The target is a bacterial SH3 domain protein from Rhodobacterales.

Target sequence: MRRSFVTFLALGALAGCVSLGSPTVVRNTGAELLKLRAGPGLGYNVILGLPDGTRLVRRDCVTEVGQLWCRVSLADAPTITGYVAEDYLSD

Starting nanobody, numbered sequentially along the chain: EVQLVESGGGLVQAGGSLGLSCSASGLTFSSILMGWYRQAPGKQREFVARIYTDGGTVYADTVKGRFTISRDNAKNTVYLQMNSLKPEDTAVYYCSSADVDGNRYWGQGTLVTVSS

Predicted complex (target, then binder):
């Protein structure tokens, strides 16, 4: 994954250890909804179903039980945050 | 019941090429994304490539320009063409998919050995 942000050096004093989010979009769900979960795993409650085209900000990702889960927030409602299967996020 | 079956693994010399395929059943193949992962001895399983239903692709940096993922929805099959193979490509290669609920499905794996 390329995270070589030229602006990273220009913002170095501001960022500290903060992981900057990146825009992403839900893709490939077809008629189904990508589950936004309260935590990284099948045992966490589903908060929302996200259709194709939902604009998100991807934060950090973690592997739990062989599945990569990414923490995301809704671009249009940033206080809504949760975890989704990384496979369904655009580049 | 989801089944993913890889084939095409084997022994190949460095600089050579090998094609893998993965047959899928128990899924609506035309509606699901597909991917390849690999696990070398003593290492964690790593992402190799993914292909979406619209044909868009994502590759790990370590394989870009050498590997090509493709799909044939009529045959419910995903392919991985591996060119310019290196000894560090030696691994068990897995076909995989995940559904919108977050369930992950794996094939049995096929061994690729690249000799120097």

All structures and effects on binding described here were predicted computationally, and none was measured.

## Step 1: All three loops

Combining L33I in CDR1, Y52L and T53K in CDR2 and D99L in CDR3 was strongly disfavored by the calculation. Binder L33 had rested against target N28, D87 and Y88, while Y52 and T53 hydrogen-bonded to the target's L89 backbone and N28, respectively. The variant could not be placed reliably, so no single change could be blamed. The starting design remained the current lead.

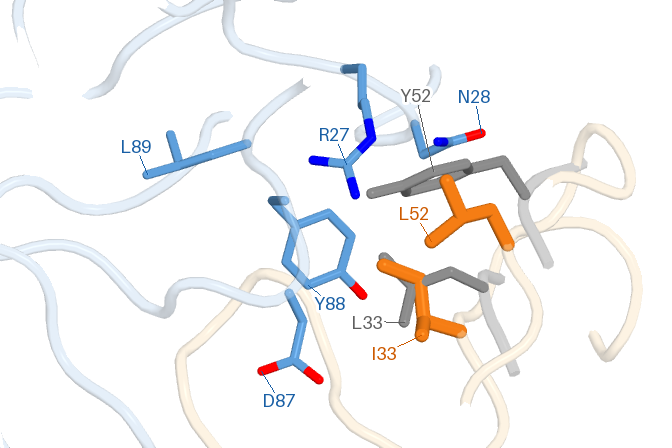
Y52L and L33I, with old side chains in gray, new ones in orange, and target R27, N28, D87, Y88 and L89 in blue. Dashes in these pictures mark polar contacts in a single prediction; the text counts only contacts that most of the models share.

## Step 2: Positions 31 and 100

S31R in CDR1 with V100T in CDR3 ranked about level with the current lead and was not kept. Position 31 lost its backbone hydrogen bond to target N28. Threonine, similar in shape to valine, preserved the packing against target T29, E32, L33, L34 and Y88 and added hydrogen bonds to E32 and K35.

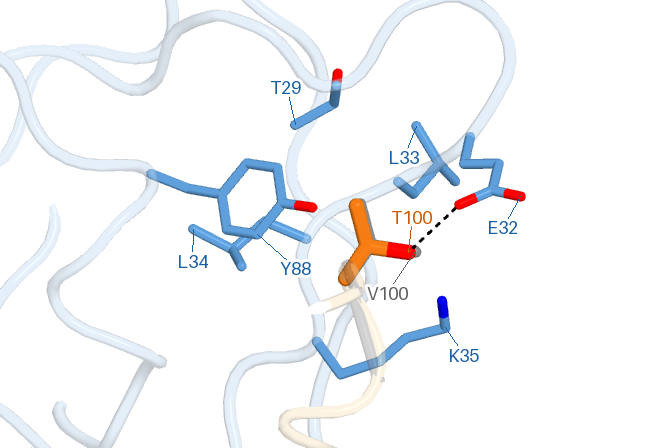
V100T among target T29, E32, L33, L34, K35 and Y88.

## Step 3: Positions 56 and 100

Pairing V100T with G56N in CDR2 left predicted binding essentially unchanged, and the current lead stood. T100 gained a hydrogen bond to target K35, while N56 only grazed target N28. Binder T53 lost some contact with N28 and D54 lost its salt bridge to target R27, possibly offsetting the gain.

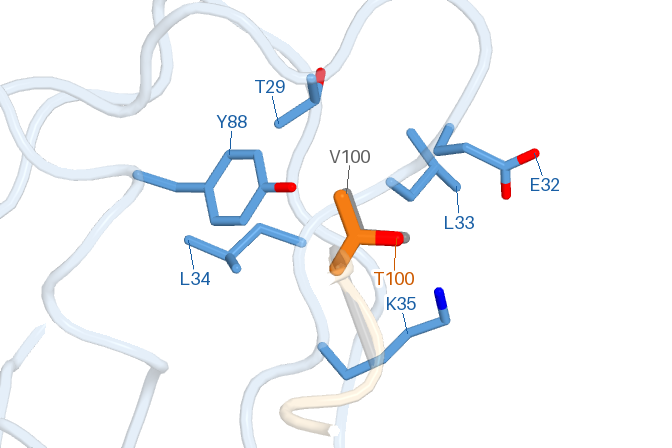
V100T beside target T29, E32, K35 and Y88.

## Step 4: Positions 100 and 101

With V100M and D101L in CDR3, the modelled interaction got much weaker, and no dependable complex emerged. V100 had paired its backbone with target K35, and D101 had formed a salt bridge to the same lysine. Leucine removed that charge, and methionine may have been too long for the valine's site.

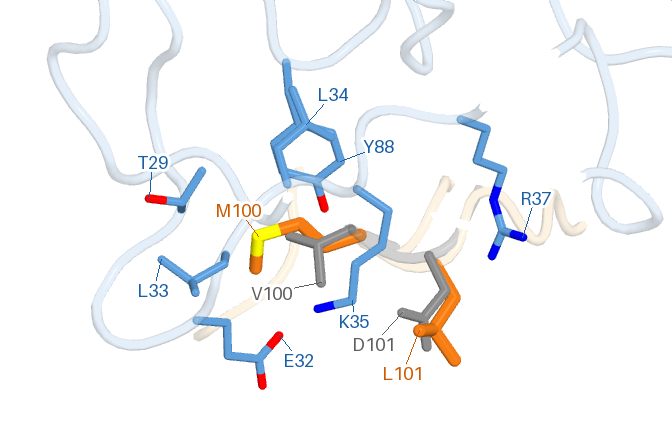
V100M and D101L near target E32, K35, R37 and Y88.

## Step 5: Positions 98 and 101

The CDR3 changes A98K and D101F were predicted to weaken binding sharply. A98 had sat against target D87, its backbone bonded to target Y88, while D101 engaged target K35 and R37. Extra bulk and a lost negative charge may have disturbed the loop, but the new geometry was too uncertain to tell.

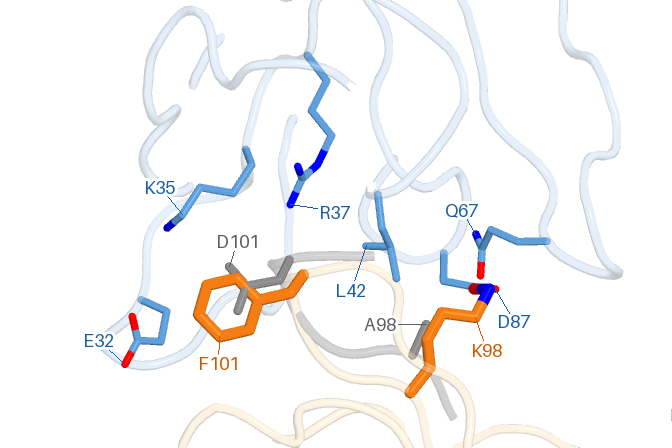
A98K and D101F with target K35, R37, Q67 and D87.

## Step 6: Positions 31, 52, 56 and 99

The variant carrying S31M, Y52E, G56H and D99N ranked lower than the current lead. E52 formed a salt bridge to target R27 and a hydrogen bond to N28, but gave up tyrosine's bond to the target backbone. M31 found no steady partner, and H56 and N99 only skimmed the surface. The new charge pair apparently did not cover the losses.

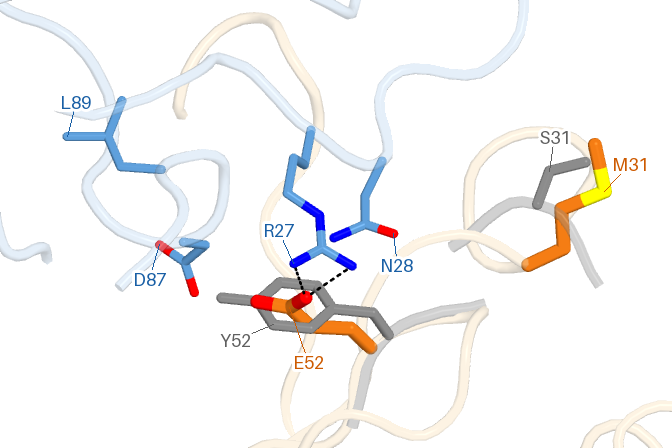
Y52E and S31M near target R27, N28, D87 and L89.

## Step 7: Positions 33 and 102

The calculation heavily disfavored L33Y in CDR1 with G102R in CDR3 and gave no trustworthy binding mode. Binder L33 had already been packed against the target, and G102 lay just at the edge of target L42, Q67, W69 and A85. Both replacements were larger, so crowding was a plausible cause.

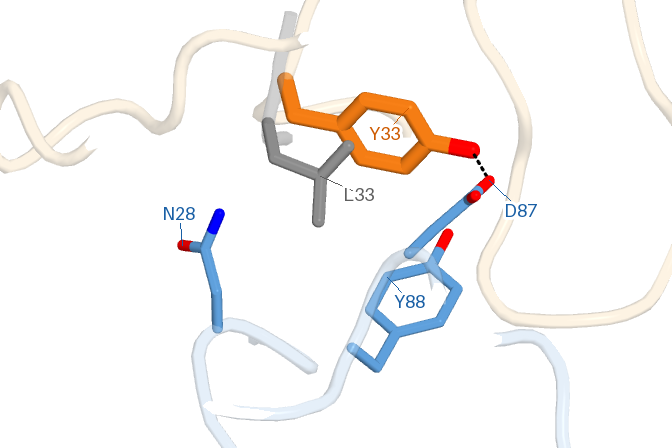
L33Y beside target N28, D87 and Y88.

## Step 8: Positions 31, 54, 100 and 103

Together, S31R, D54N, V100T and N103E were predicted to strengthen binding, and this variant became the current lead. In CDR2, position 54 traded its salt bridge to target R27 for a hydrogen bond to N28. Nearby, Y52 left target R27 and bonded to the D87 backbone, while T53 lost its hydrogen bonds to N28.

T100 kept valine's packing and added hydrogen bonds to target K35 and the target L33 backbone. R31 only brushed target E32, and E103 lay against target L42 as asparagine had. Since S31R with V100T had been neutral, D54N or N103E probably contributed, perhaps in concert with them.

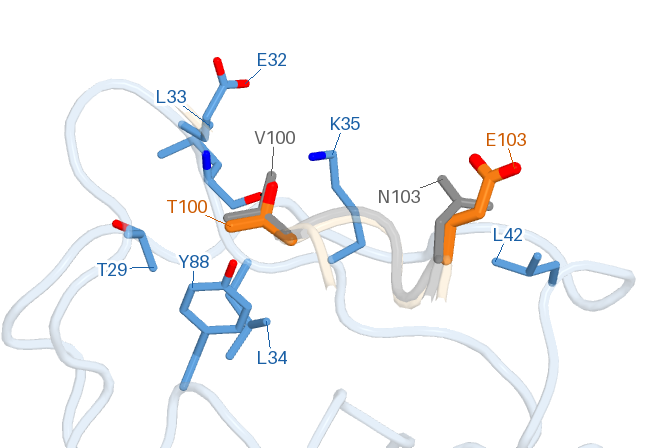
V100T and N103E with target L33, K35, L42 and Y88.

## Step 9: Positions 50 and 103

R50K in CDR2 and E103D in CDR3 made the modelled interaction weaker. R50 had formed salt bridges to both target E86 and D87, whereas lysine engaged only D87. D103 stayed against target L42. Both charges were conserved, so the loss of arginine's broad guanidinium group was a plausible cause, though it was not tested alone.

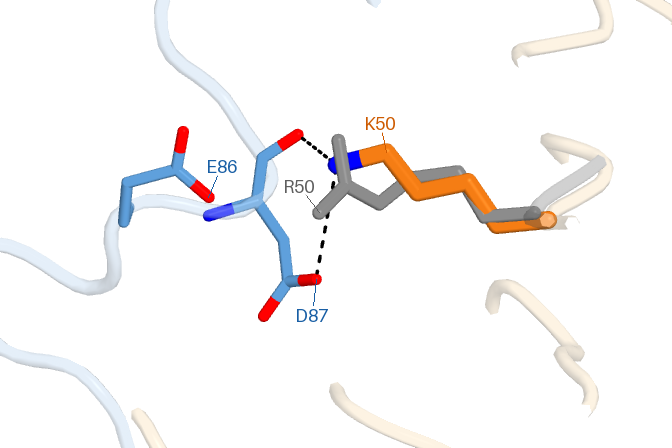
R50K facing target E86 and D87.

## Step 10: Positions 56 and 98

G56N in CDR2 plus A98L in CDR3 was favored by the calculation, and both joined the current lead. N56 hydrogen-bonded to target N28, where glycine had made no lasting contact. L98 kept the backbone bond to target Y88 and added packing against Q67, D87 and Y88. Either gain could have outweighed the contacts lost between binder L33 and target D87 and between T100 and target L34.

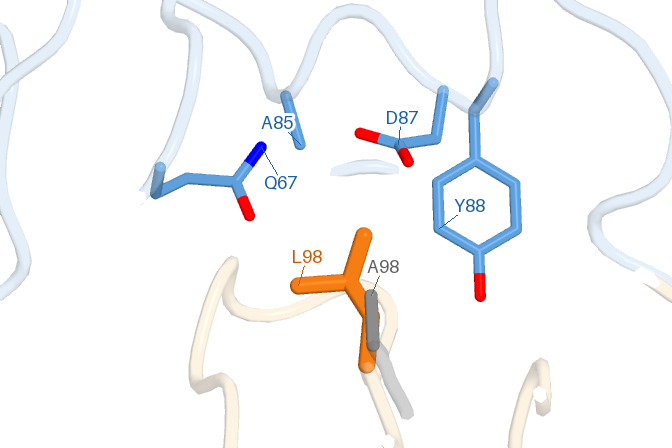
A98L among target Q67, A85, D87 and Y88.

## Step 11: Positions 31, 54, 98 and 103

Three reversions, R31S, N54D and L98A, together with E103R, ranked lower. They removed a salt bridge that R31 made to target E32 in the current lead, the N54 hydrogen bond to target N28, and leucine's packing against target Q67 and Y88. R103 still reached target L42, but Y52 and D101 also lost packing, so the cost may have been spread across the interface.

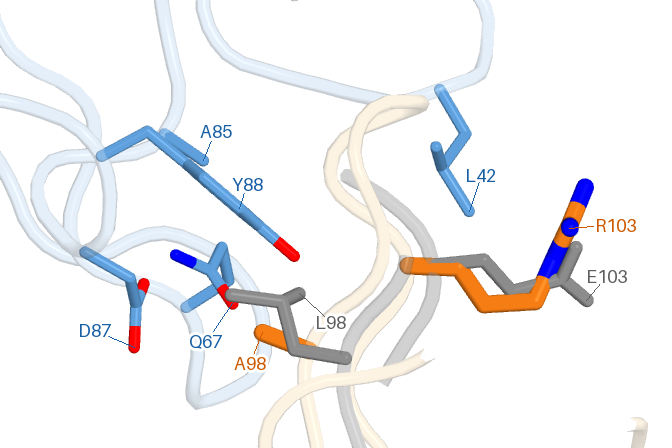
L98A and E103R near target L42, Q67, D87 and Y88.

## Step 12: Positions 31, 33, 56 and 100

R31V, L33W, N56T and T100I were predicted to weaken binding greatly, leaving the nanobody's placement unresolved. V31 could not form a salt bridge to target E32, and I100 lacked the hydroxyl suited to target L33 and K35. Tryptophan at binder position 33 may also have been too bulky beside target Y88.

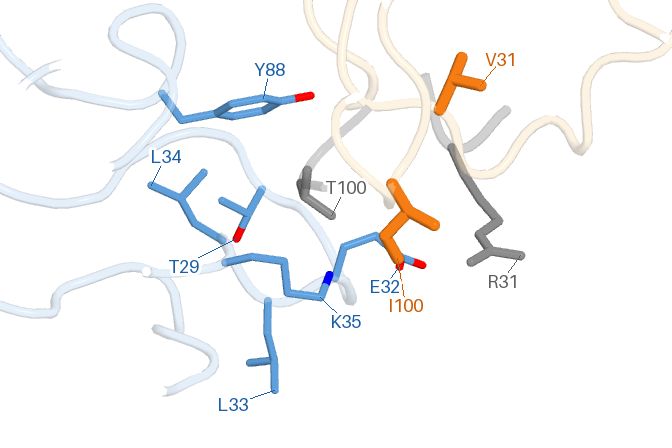
T100I and R31V, laid onto the earlier design's pose, with target E32, L33, K35 and Y88.

## Step 13: Two serines

The modelled interaction became far weaker with R31S and T100S. S31 lost the salt bridge to target E32, and S100 made only glancing contact where threonine had both packed and hydrogen-bonded. R31S had also appeared in the milder loss of step 11, which hinted that threonine's methyl group helped seat CDR3.

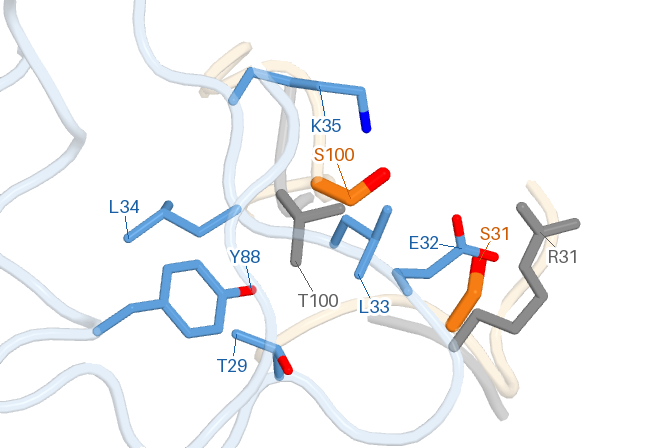
T100S and R31S beside target T29, E32, L33, K35 and Y88.

## Step 14: Positions 31, 33, 101 and 103

The set R31K, L33S, D101F and E103N was disfavored by the calculation. K31 preserved the salt bridge to target E32, and N103 stayed on target L42. S33 replaced packing against target Y88 with a hydrogen bond, while F101 still lay against target K35 but could not pair with its charge. Those last two changes seemed the likelier causes.

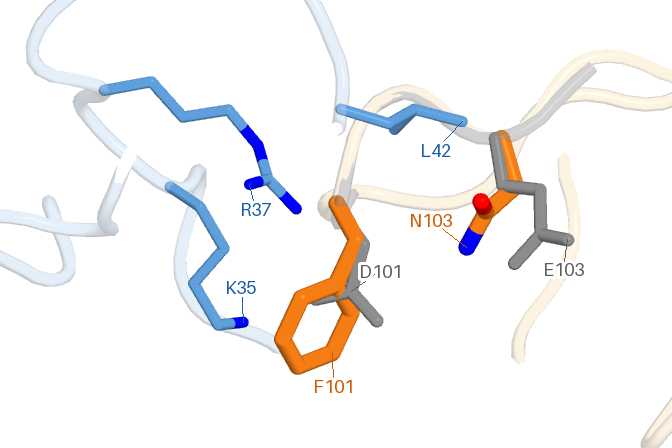
D101F and E103N with target K35, R37 and L42.

## Step 15: Positions 31, 54, 100 and 103

With R31S, N54D, T100V and E103R, the design ranked far lower. The salt bridge to target E32 and the N54 bond to target N28 disappeared. V100 packed much like threonine but lacked its side-chain hydrogen bonds. Step 11 shared the other three changes and fell less, suggesting that the hydroxyl mattered in this background, despite the neutral results of steps 2 and 3.

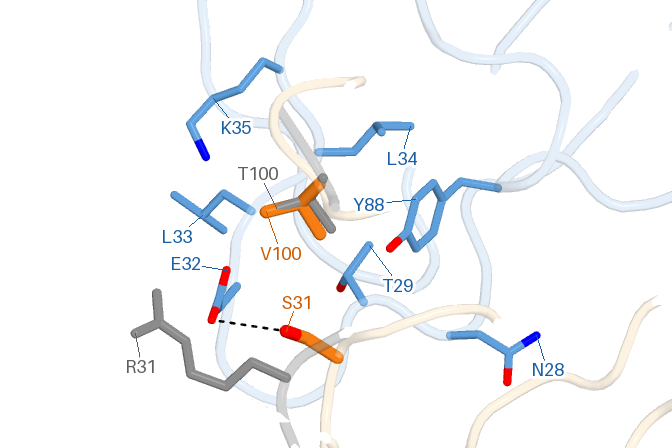
T100V and R31S near target N28, E32, L33, K35 and Y88.

## Step 16: Positions 52, 98, 101 and 103

Y52G, L98Y, D101E and E103Y were strongly disfavored, and the calculation settled on no credible arrangement. Y52 and L98 had both pressed against target D87 and Y88. Glycine removed one of those side chains, and tyrosine may have overfilled the other's place. The effects of the longer E101 and aromatic Y103 could not be separated out.

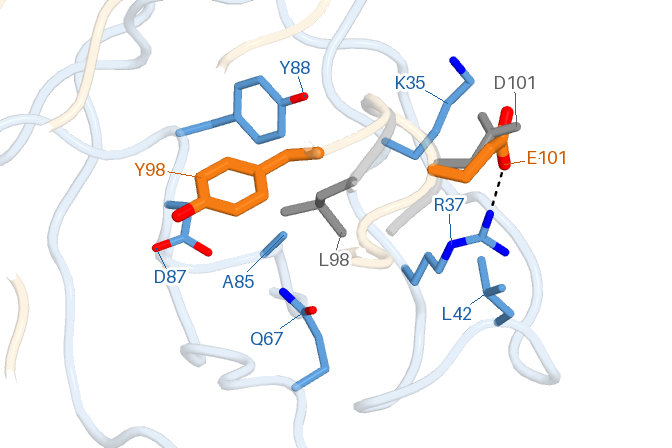
L98Y and D101E with target K35, R37, Q67, D87 and Y88.

## Step 17: Positions 31, 33, 56 and 100

Predicted binding weakened substantially with R31S, L33I, N56S and T100S. This time S100 held the hydrogen bonds to target L33 and K35 but still lacked threonine's packing, again pointing to the methyl group. I33 packed against target D87 and Y88. However, S31 and S56 lost their bonds to target E32 and N28, and binder R50 and Y52 lost contacts with D87.

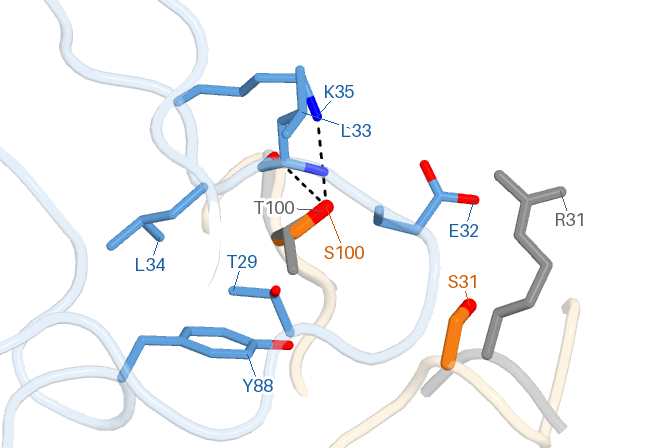
T100S and R31S among target T29, E32, L33, K35 and Y88.

## Step 18: Positions 50 and 52

The CDR2 pair R50S and Y52N ranked far below the current lead. R50 had formed a salt bridge to target D87, while Y52 bonded to that residue's backbone and lay against target N28, D87 and Y88. The shorter side chains probably could not span this patch, although no reliable structure was available to check.

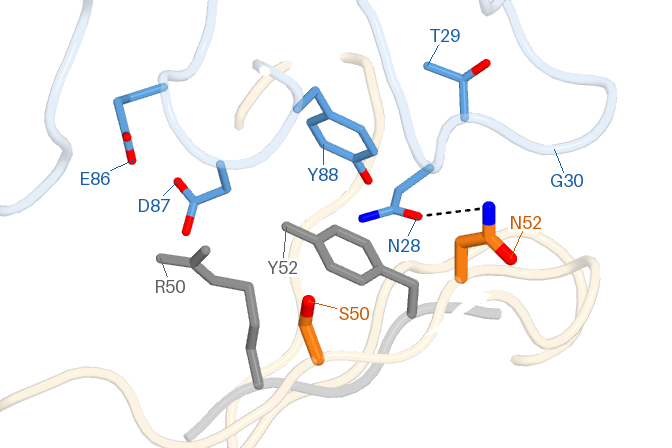
Y52N and R50S near target N28, E86, D87 and Y88.

## The final design

The best design came from step 10 and ranked far higher than the start. It carried S31R, D54N, G56N, A98L, V100T and N103E.

Final sequence: EVQLVESGGGLVQAGGSLGLSCSASGLTFSRILMGWYRQAPGKQREFVARIYTNGNTVYADTVKGRFTISRDNAKNTVYLQMNSLKPEDTAVYYCSSLDTDGERYWGQGTLVTVSS

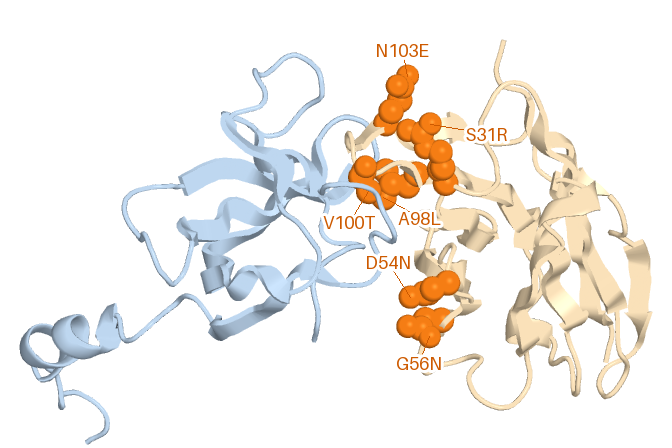
The final complex, with the target in pale blue, the binder in pale orange and side chains that differ from the start as orange spheres.

## What the predictions favored

Because changes always came in groups, preferences at single positions are inferences. In CDR3, the predictions favored leucine at 98 against target Q67, D87 and Y88, and threonine at 100, which combined compact packing with hydrogen bonds to target L33 and K35. Aspartate at 101 complemented target K35, and the unvaried R104 engaged target Q67 and D87. Several different side chains at 103 reached target L42, so contacts did not explain any preference there.

In CDR2, the predictions favored arginine at 50 and tyrosine at 52 around target D87, with asparagines at 54 and 56 hydrogen-bonding to target N28. In CDR1, they favored a positive residue at 31 near target E32 and leucine at 33 against target Y88.

The changes to avoid, judging by the lower-ranked variants, were aromatics at binder position 33, shorter side chains at 50 or 52, lysine or tyrosine at 98, anything smaller or larger than threonine or valine at 100, and replacing the aspartate at 101.